Scientist: What surface does this antibody Fv cover on the SpoOB alpha-helical domain-containing protein from Planococcaceae?

Target: MSKHQSLNVNEVLRFANHDFMNQLQLIKMNLDLGRLEEAKNAVEHTAEQCKTFFSINKMGLPKTIDWIHTLEWRYPSIHVKVETNIDEKINQEADNVVCDYLEGAILHIYEALDPFVDQQLSLQIYASNQQFEIEFHLIGHWSQKEHYHILKHPFIMNEEISFTQNEWHMIITKKEGI

Starting design: VH: EVQLQESGPSLVKPSQTLSLTCSVTGDSVSDNGWSWIRKFPGNKLEYMGYIDVGGSTHYHPSLKSRISITRDTSKNQYYLQLNSVTTEDTATYYCARRFLDYWGQGTSVTVSS VL: DIVLTQSPATLSVTPGDSVSLSCRASQSVSFLLHWYQQKSHESPRLLIKYAEYRESGIPSRFSGSGSGTDFTLSINSVETEDFGMYFCQQSKTRHRTFGGGTKLEIK

Structure prediction before any mutation:
Amino acid sequence: MSKHQSLNVNEVLRFANHDFMNQLQLIKMNLDLGRLEEAKNAVEHTAEQCKTFFSINKMGLPKTIDWIHTLEWRYPSIHVKVETNIDEKINQEADNVVCDYLEGAILHIYEALDPFVDQQLSLQIYASNQQFEIEFHLIGHWSQKEHYHILKHPFIMNEEISFTQNEWHMIITKKEGI
Amino acid sequence: EVQLQESGPSLVKPSQTLSLTCSVTGDSVSDNGWSWIRKFPGNKLEYMGYIDVGGSTHYHPSLKSRISITRDTSKNQYYLQLNSVTTEDTATYYCARRFLDYWGQGTSVTVSS
Amino acid sequence: DIVLTQSPATLSVTPGDSVSLSCRASQSVSFLLHWYQQKSHESPRLLIKYAEYRESGIPSRFSGSGSGTDFTLSINSVETEDFGMYFCQQSKTRHRTFGGGTKLEIK
């Protein structure tokens, strides 16, 4: 945990400001080159990232929310993309187990990632109709061959869709009938 | 190797219920999510819905009042029921694993008097 | 619903040609676009996931690109087994939608 532990407020502010400055420089560069449509697209991309930020916060899981927002800064070898369809808060009893399971998943694979291959993690988060689903999909290349452990919890479960040396696809969801 | 096979009637009368079965081999129905897709004349594909690993169902909004997807883990099968069919439900129906990586062969269903 | 518009509707080519198939979404689907092939009398087969990642066992002559609303499937040096229908599909929403398809046929 010490190598990839929580960021303090000053570290968060530095990372967030650096990312924001990069977006501003991209917009300015396109404007300087007379590329107005590309500049507009960069503005729209930045606005979409802000909407995703607010949408993630709707899930109501403070520890997991913080984990998602800081993930790419704590694990820079993974490019992280997040999409959401969140209409309601997830039961807060899920927070610690979901967050800890996701952190463990990253730690299971991180040191085995091939440094010469792009590693992309897609997180899709659904919460509606008293149900939720977090889809974890990592695409790239790694040397790890052992499957990650099955989530053991009274009302949260996982489903492994695939695990190969190029693809790890799994779902975390609420058990039916609970 | 995961294999899926649709079965059911090829002809259904309007206002009746269309009932299809998907038989799964090479995977357990309880270990994954499973979906139904249909292809209309003219090659238009429609994702009808799925049942997830936990047994919860998720349907296309336009079908939500008429569709039911269920499973029987002891038979390793899952099912489609589509109520109150019309000629517009004439299509080839496919079962597929939830993330559409494995598909059945498809079964042609005509809705006609 | 997110509408996916594929163009052209039909593409007539000679084996050995290289081609590009277009898929345009009515709103951003980010990277959540996938490509399927359906040959005559067969079920659809997943080719490309998340815009650019080939499914296992898919030949390297297939490649995908794009993000947001504009996506392209490219086939470098078309082979006779490549003729058939090609569909794009988005997974941003839980009720997936498909494009209308592009028919790749021999000239």

Colleague: Mostly a face of beta strands, where glutamates lie among hydrophobic and polar side chains. The structures are predicted, and every verdict on binding comes from scoring them rather than from measurement. Numbering is sequential along each chain, not by an antibody scheme.

Scientist: With the starting design as the current lead, how do heavy-chain G33->Y and S56->T fare with light-chain Y50->S?

Colleague: They are predicted to be very harmful. In the lead, G33's backbone hydrogen-bonds to target E159, S56 bonds to Q131, and Y50 bonds to H137 while resting against I139. The candidate cannot be placed reliably, so crowding at position 33 and loss of the light-chain ring are only possible explanations.

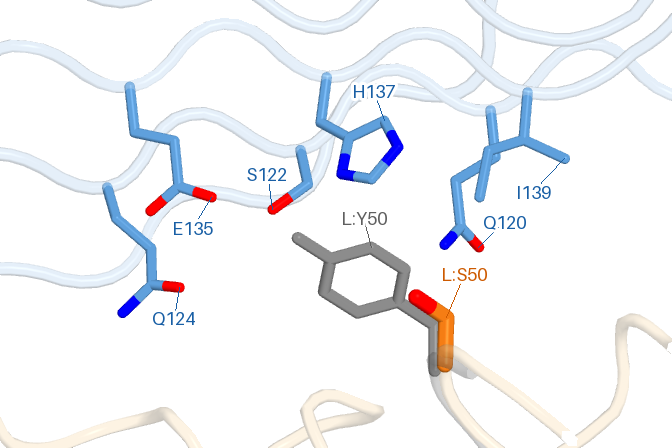
Light-chain Y50->S, overlaid on the earlier pose near target H137 and I139, with the old side chain gray, the new orange and target residues blue. Here and below, any dashes link polar atoms that lie close in one sampled model; a bond that most other predictions lack is treated as absent in the text.

Scientist: What about heavy-chain R97->N with light-chain K92->S?

Colleague: Predicted affinity is far lower, again without a trustworthy pose. R97 only grazes target I161, and K92 bonds to N85 through its backbone, so these contacts explain little. Removing positive charges opposite an acidic surface may matter.

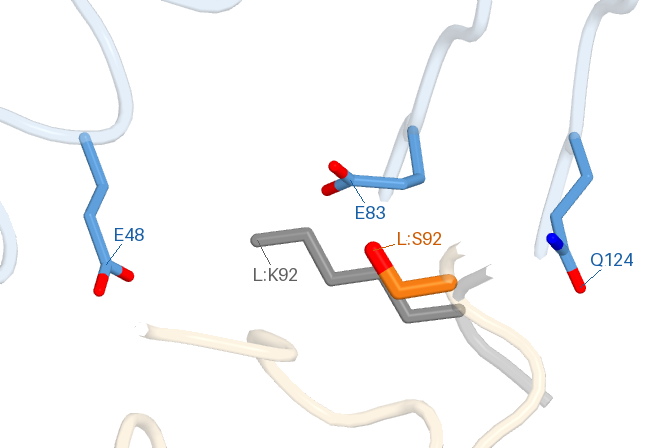
Light-chain K92->S near target E83 and Q124.

Scientist: And heavy-chain N32->R and D52->N with light-chain E55->D?

Colleague: That candidate is superior by the score and becomes the current lead. In heavy-chain CDR1, R32 reaches the backbone of target E160, where asparagine only brushed nearby residues. In CDR2, N52 bonds to E133 and T173, whereas aspartate had no stable partner. The shorter light-chain D55 no longer sits close to E167. Each plausibly suits an acidic surface, though none is tested alone. Heavy-chain Y50 also gains a bond to E133, and light-chain K92 loses its bond to N85.

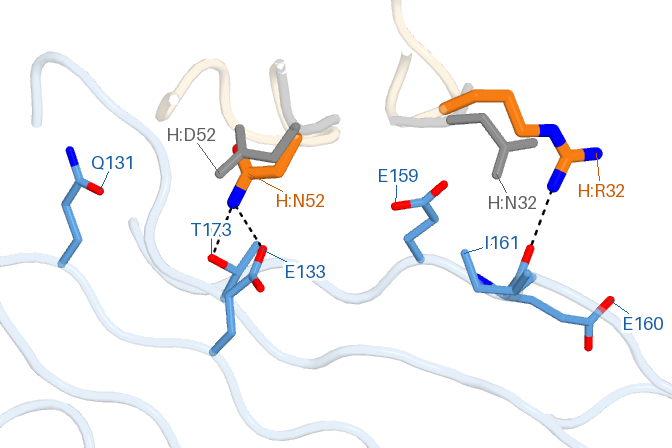
Heavy-chain N32->R and D52->N near target E133, E160 and T173.

Scientist: What comes of heavy-chain Y50->L and R98->L?

Colleague: The pair is far inferior by the score, and its placement is uncertain. In the lead, Y50 hydrogen-bonds to target E133, and R98 in CDR3 forms salt bridges with E133 and E135. Leucine can do neither, which probably leaves those carboxylates short of partners.

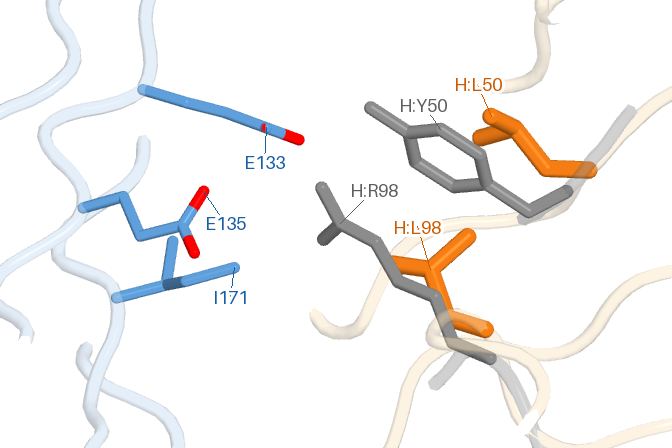
Heavy-chain R98->L and Y50->L near target E133 and E135.

Scientist: How about heavy-chain G54->A and H58->N?

Colleague: Predicted affinity is higher, and both carry forward. G54 made a backbone hydrogen bond with target E176, while alanine instead lies against K175. N58 just reaches Y126, where histidine had no lasting contact. Light-chain Y50 trades packing on I139 for a bond to E135, and heavy-chain Y50 releases E133, so the benefit may reflect a broader resettling.

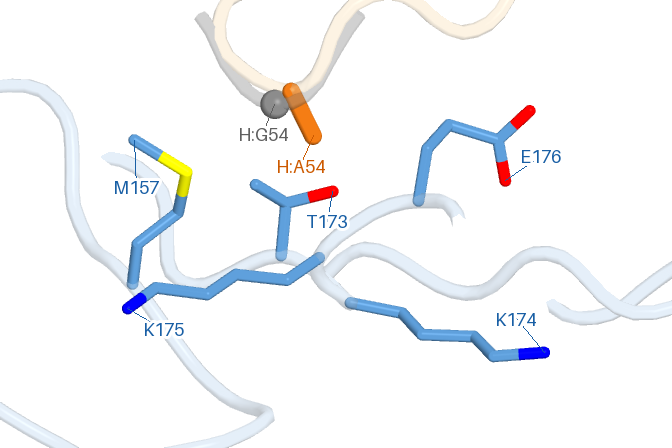
Heavy-chain G54->A beside target K175 and E176.

Scientist: Take heavy-chain G55->E and T57->Y with light-chain R94->F.

Colleague: Those are predicted to be harmful. F94 keeps arginine's packing against target Y126 but cannot form its salt bridge with E133. Y57 loses threonine's backbone bond to Q131, and E55 merely skims E176, as glycine did. The lost polar contacts are a likely cost.

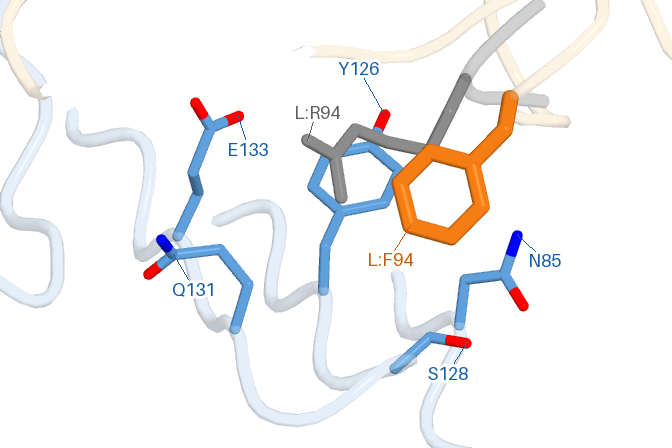
Light-chain R94->F near target Y126 and E133.

Scientist: What do heavy-chain D31->K, R97->W and R98->Y do?

Colleague: They lower predicted affinity. Y98 still hydrogen-bonds to target E133, but without arginine's charge. W97 loses the faint contact with I161, and K31 hardly engages E159, just like aspartate. Light-chain K92 gains a salt bridge with E83, apparently too little to compensate.

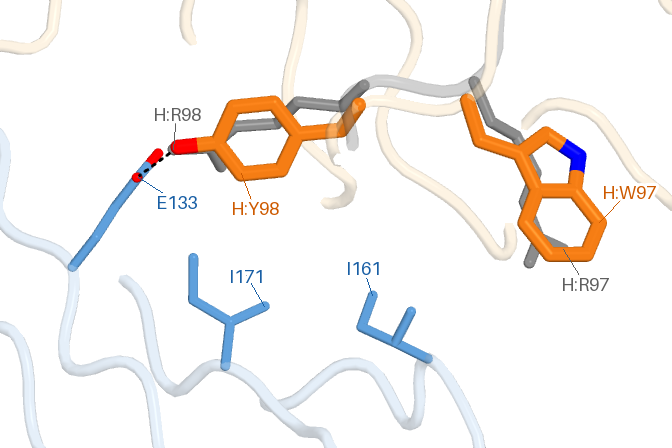
Heavy-chain R98->Y and R97->W near target E133, I161 and I171.

Scientist: And heavy-chain N52->D, R97->K and F99->L?

Colleague: The result is inferior by the score. D52 puts a negative charge beside target E133 in place of asparagine's hydrogen bonds, a plausible penalty. K97 makes no steady contact. L99 retains phenylalanine's packing on I161 and I171 but gives up E135 and H169.

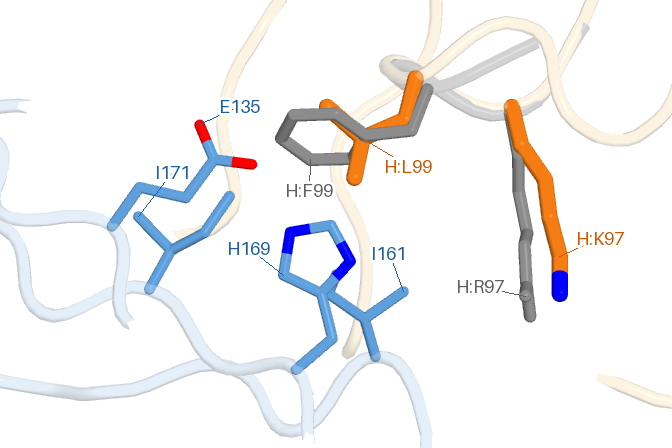
Heavy-chain F99->L and R97->K near target E135, I161, H169 and I171.

Scientist: Suppose the substitutions are heavy-chain G33->E, V53->T and S56->V.

Colleague: Predicted affinity is lower. E33 sits near target E133 and E159, replacing glycine's backbone bond with likely repulsion. The more polar T53 largely loses valine's packing on M157 and E159. V56 still touches E176 but has no hydroxyl to bond with it. Heavy-chain N52 also lets go of E133.

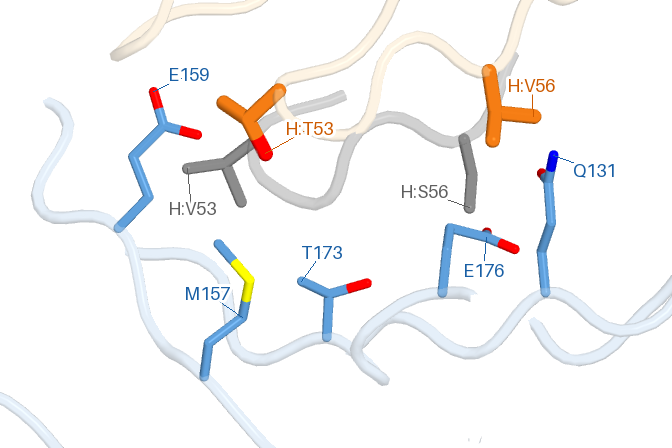
Heavy-chain V53->T and S56->V near target M157, E159 and E176.

Scientist: Where do heavy-chain R32->Y and S56->N with light-chain R94->I land?

Colleague: They are inferior to the current lead by the score. Y32 lies against target E159 and I161 instead of bonding to E160. N56 shifts its hydrogen bond from E176 to the K174 backbone. I94, like phenylalanine earlier, keeps Y126 but drops the E133 salt bridge. Exchanging arginines for uncharged residues may suit this face poorly.

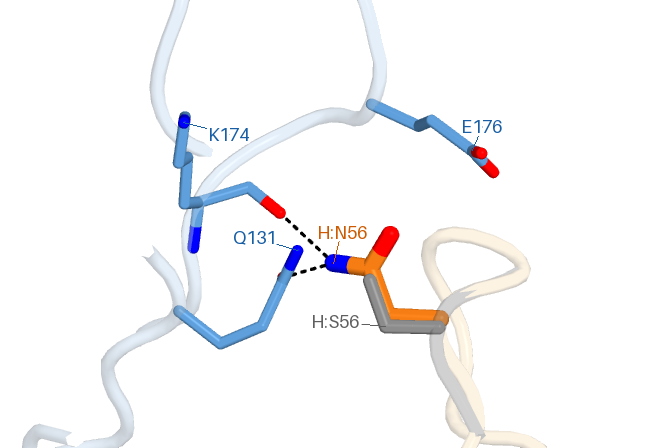
Heavy-chain S56->N near target Q131, K174 and E176.

Scientist: What happens with heavy-chain G55->A and D101->E?

Colleague: They are predicted to be harmless, but bring no gain, so the lead stays. A55 loses glycine's marginal contact with target E176, and E101 now brushes I161. Both positions seem peripheral.

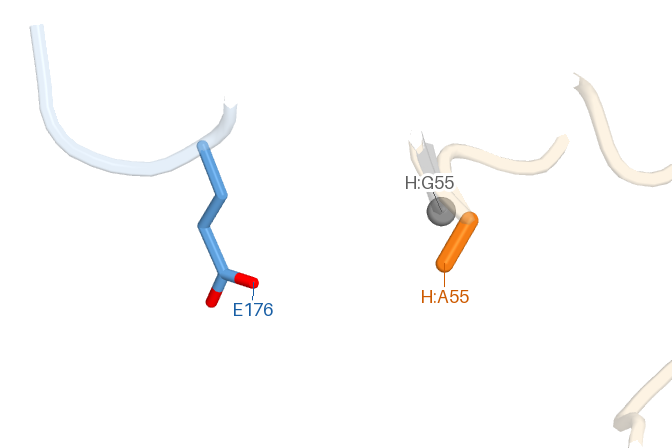
Heavy-chain G55->A near target E176.

Scientist: And heavy-chain V53->A with A54->G?

Colleague: That pair is predicted to be harmful. A53 keeps target E159 but no longer reaches M157, while G54 exchanges packing on K175 for its former backbone bond with E176. Light-chain D55 also ends up near the like-charged E167. Trimming nonpolar side chains probably loosens this loop's fit.

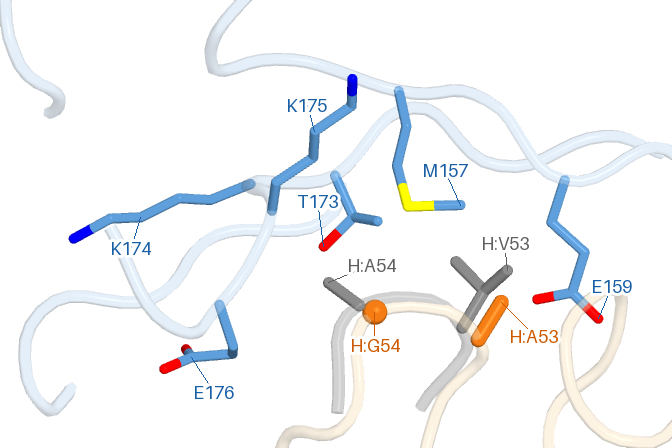
Heavy-chain V53->A and A54->G near target M157, E159, K175 and E176.

Scientist: How does heavy-chain S56->G do with light-chain D55->E and T93->I?

Colleague: Predicted affinity is about the same, and the lead is kept. G56 gives up serine's bond to target E176 and hardly meets Q131. Neither light-chain position has a stable contact before or after. Serine's bond may be dispensable, or offset by a new salt bridge from light-chain K92 to E83.

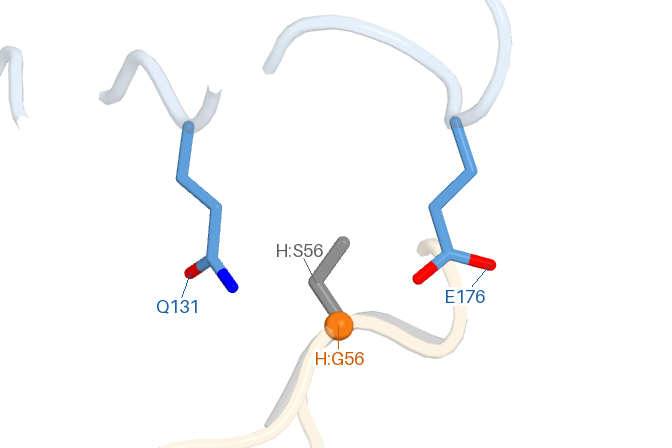
Heavy-chain S56->G near target Q131 and E176.

Scientist: What of heavy-chain S30->A and F99->T with light-chain F31->W?

Colleague: Together they are predicted to be helpful, giving a new current lead. In light-chain CDR1, the larger W31 covers target V82 as well as phenylalanine's K81, E83 and S122. T99 keeps only I161 from the old ring's contacts, and position 30 stays out of contact. Heavy-chain V53 gains T173 and light-chain K92 gains E83 and Q124, while heavy-chain A54 leaves K175. Tryptophan's broader surface could explain the gain, but its effect is not isolated.

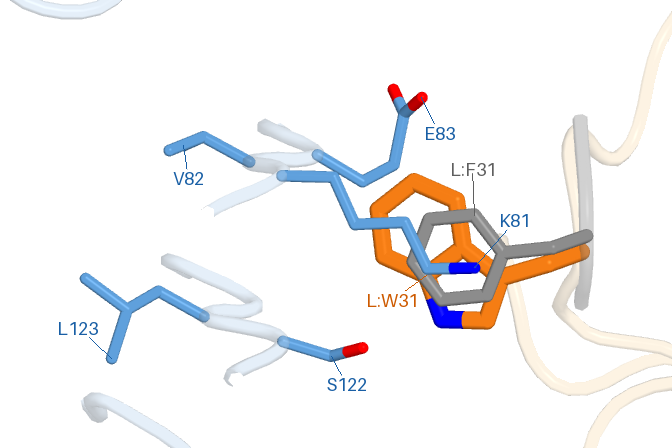
Light-chain F31->W against target K81, V82, E83 and S122.

Scientist: And heavy-chain R32->K with T99->S?

Colleague: The score is essentially unchanged, so neither is adopted. K32 loses the bond to target E160's backbone, and S99 still contacts I161. Positive charge at position 32 may matter more than that particular bond.

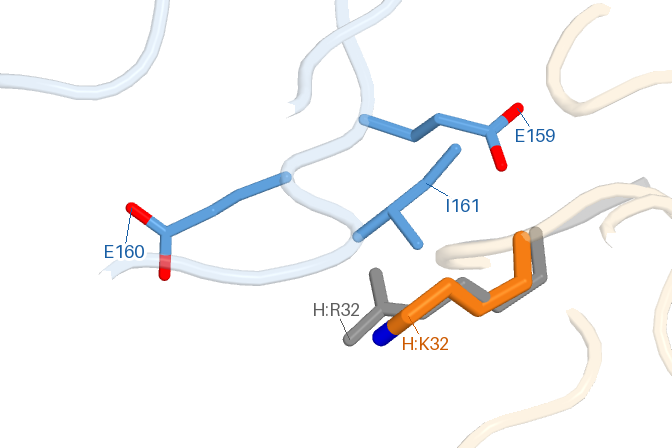
Heavy-chain R32->K near target E159, E160 and I161.

Scientist: Which design is best overall?

Colleague: The one carrying heavy-chain S30->A, N32->R, D52->N, G54->A, H58->N and F99->T, with light-chain F31->W and E55->D. Its predicted affinity is far higher than the starting design's, and its interface is modelled with confidence.

Final design: VH: EVQLQESGPSLVKPSQTLSLTCSVTGDSVADRGWSWIRKFPGNKLEYMGYINVAGSTNYHPSLKSRISITRDTSKNQYYLQLNSVTTEDTATYYCARRTLDYWGQGTSVTVSS VL: DIVLTQSPATLSVTPGDSVSLSCRASQSVSWLLHWYQQKSHESPRLLIKYAEYRDSGIPSRFSGSGSGTDFTLSINSVETEDFGMYFCQQSKTRHRTFGGGTKLEIK

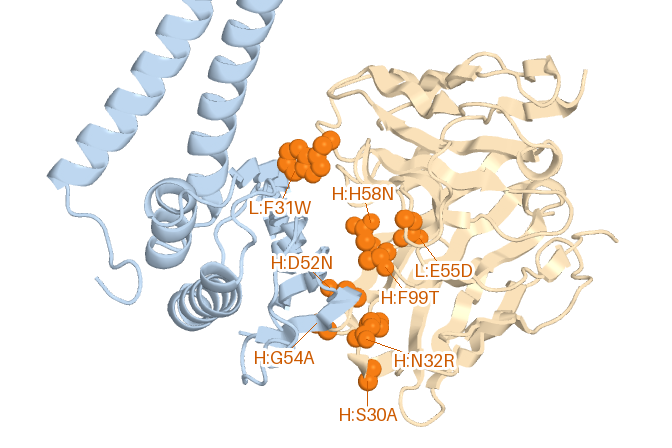
The final complex, with the target pale blue, the binder pale orange and side chains that differ from the start as orange spheres.

Scientist: So what does this target want from a binder?

Colleague: The predictions favor positive or hydrogen-bonding side chains facing its glutamates: heavy-chain R98 and N52 at target E133, arginine or lysine at heavy-chain 32 near E160, and light-chain K49 at E167. They also favor keeping heavy-chain G33 against E159 and V53 on M157, while a small residue suffices at heavy-chain 99.

On the light chain, they favor a broad aromatic at 31 over target K81 to E83, with Y50 on H137 and R94 on Y126. Y53 covers I139, and the S91 and K92 backbones bond to Q124.

They disfavor acids at heavy-chain 33 and 52, and replacing heavy-chain R97, R98 or light-chain R94. Because the substitutions come in groups, each single-position preference remains an inference.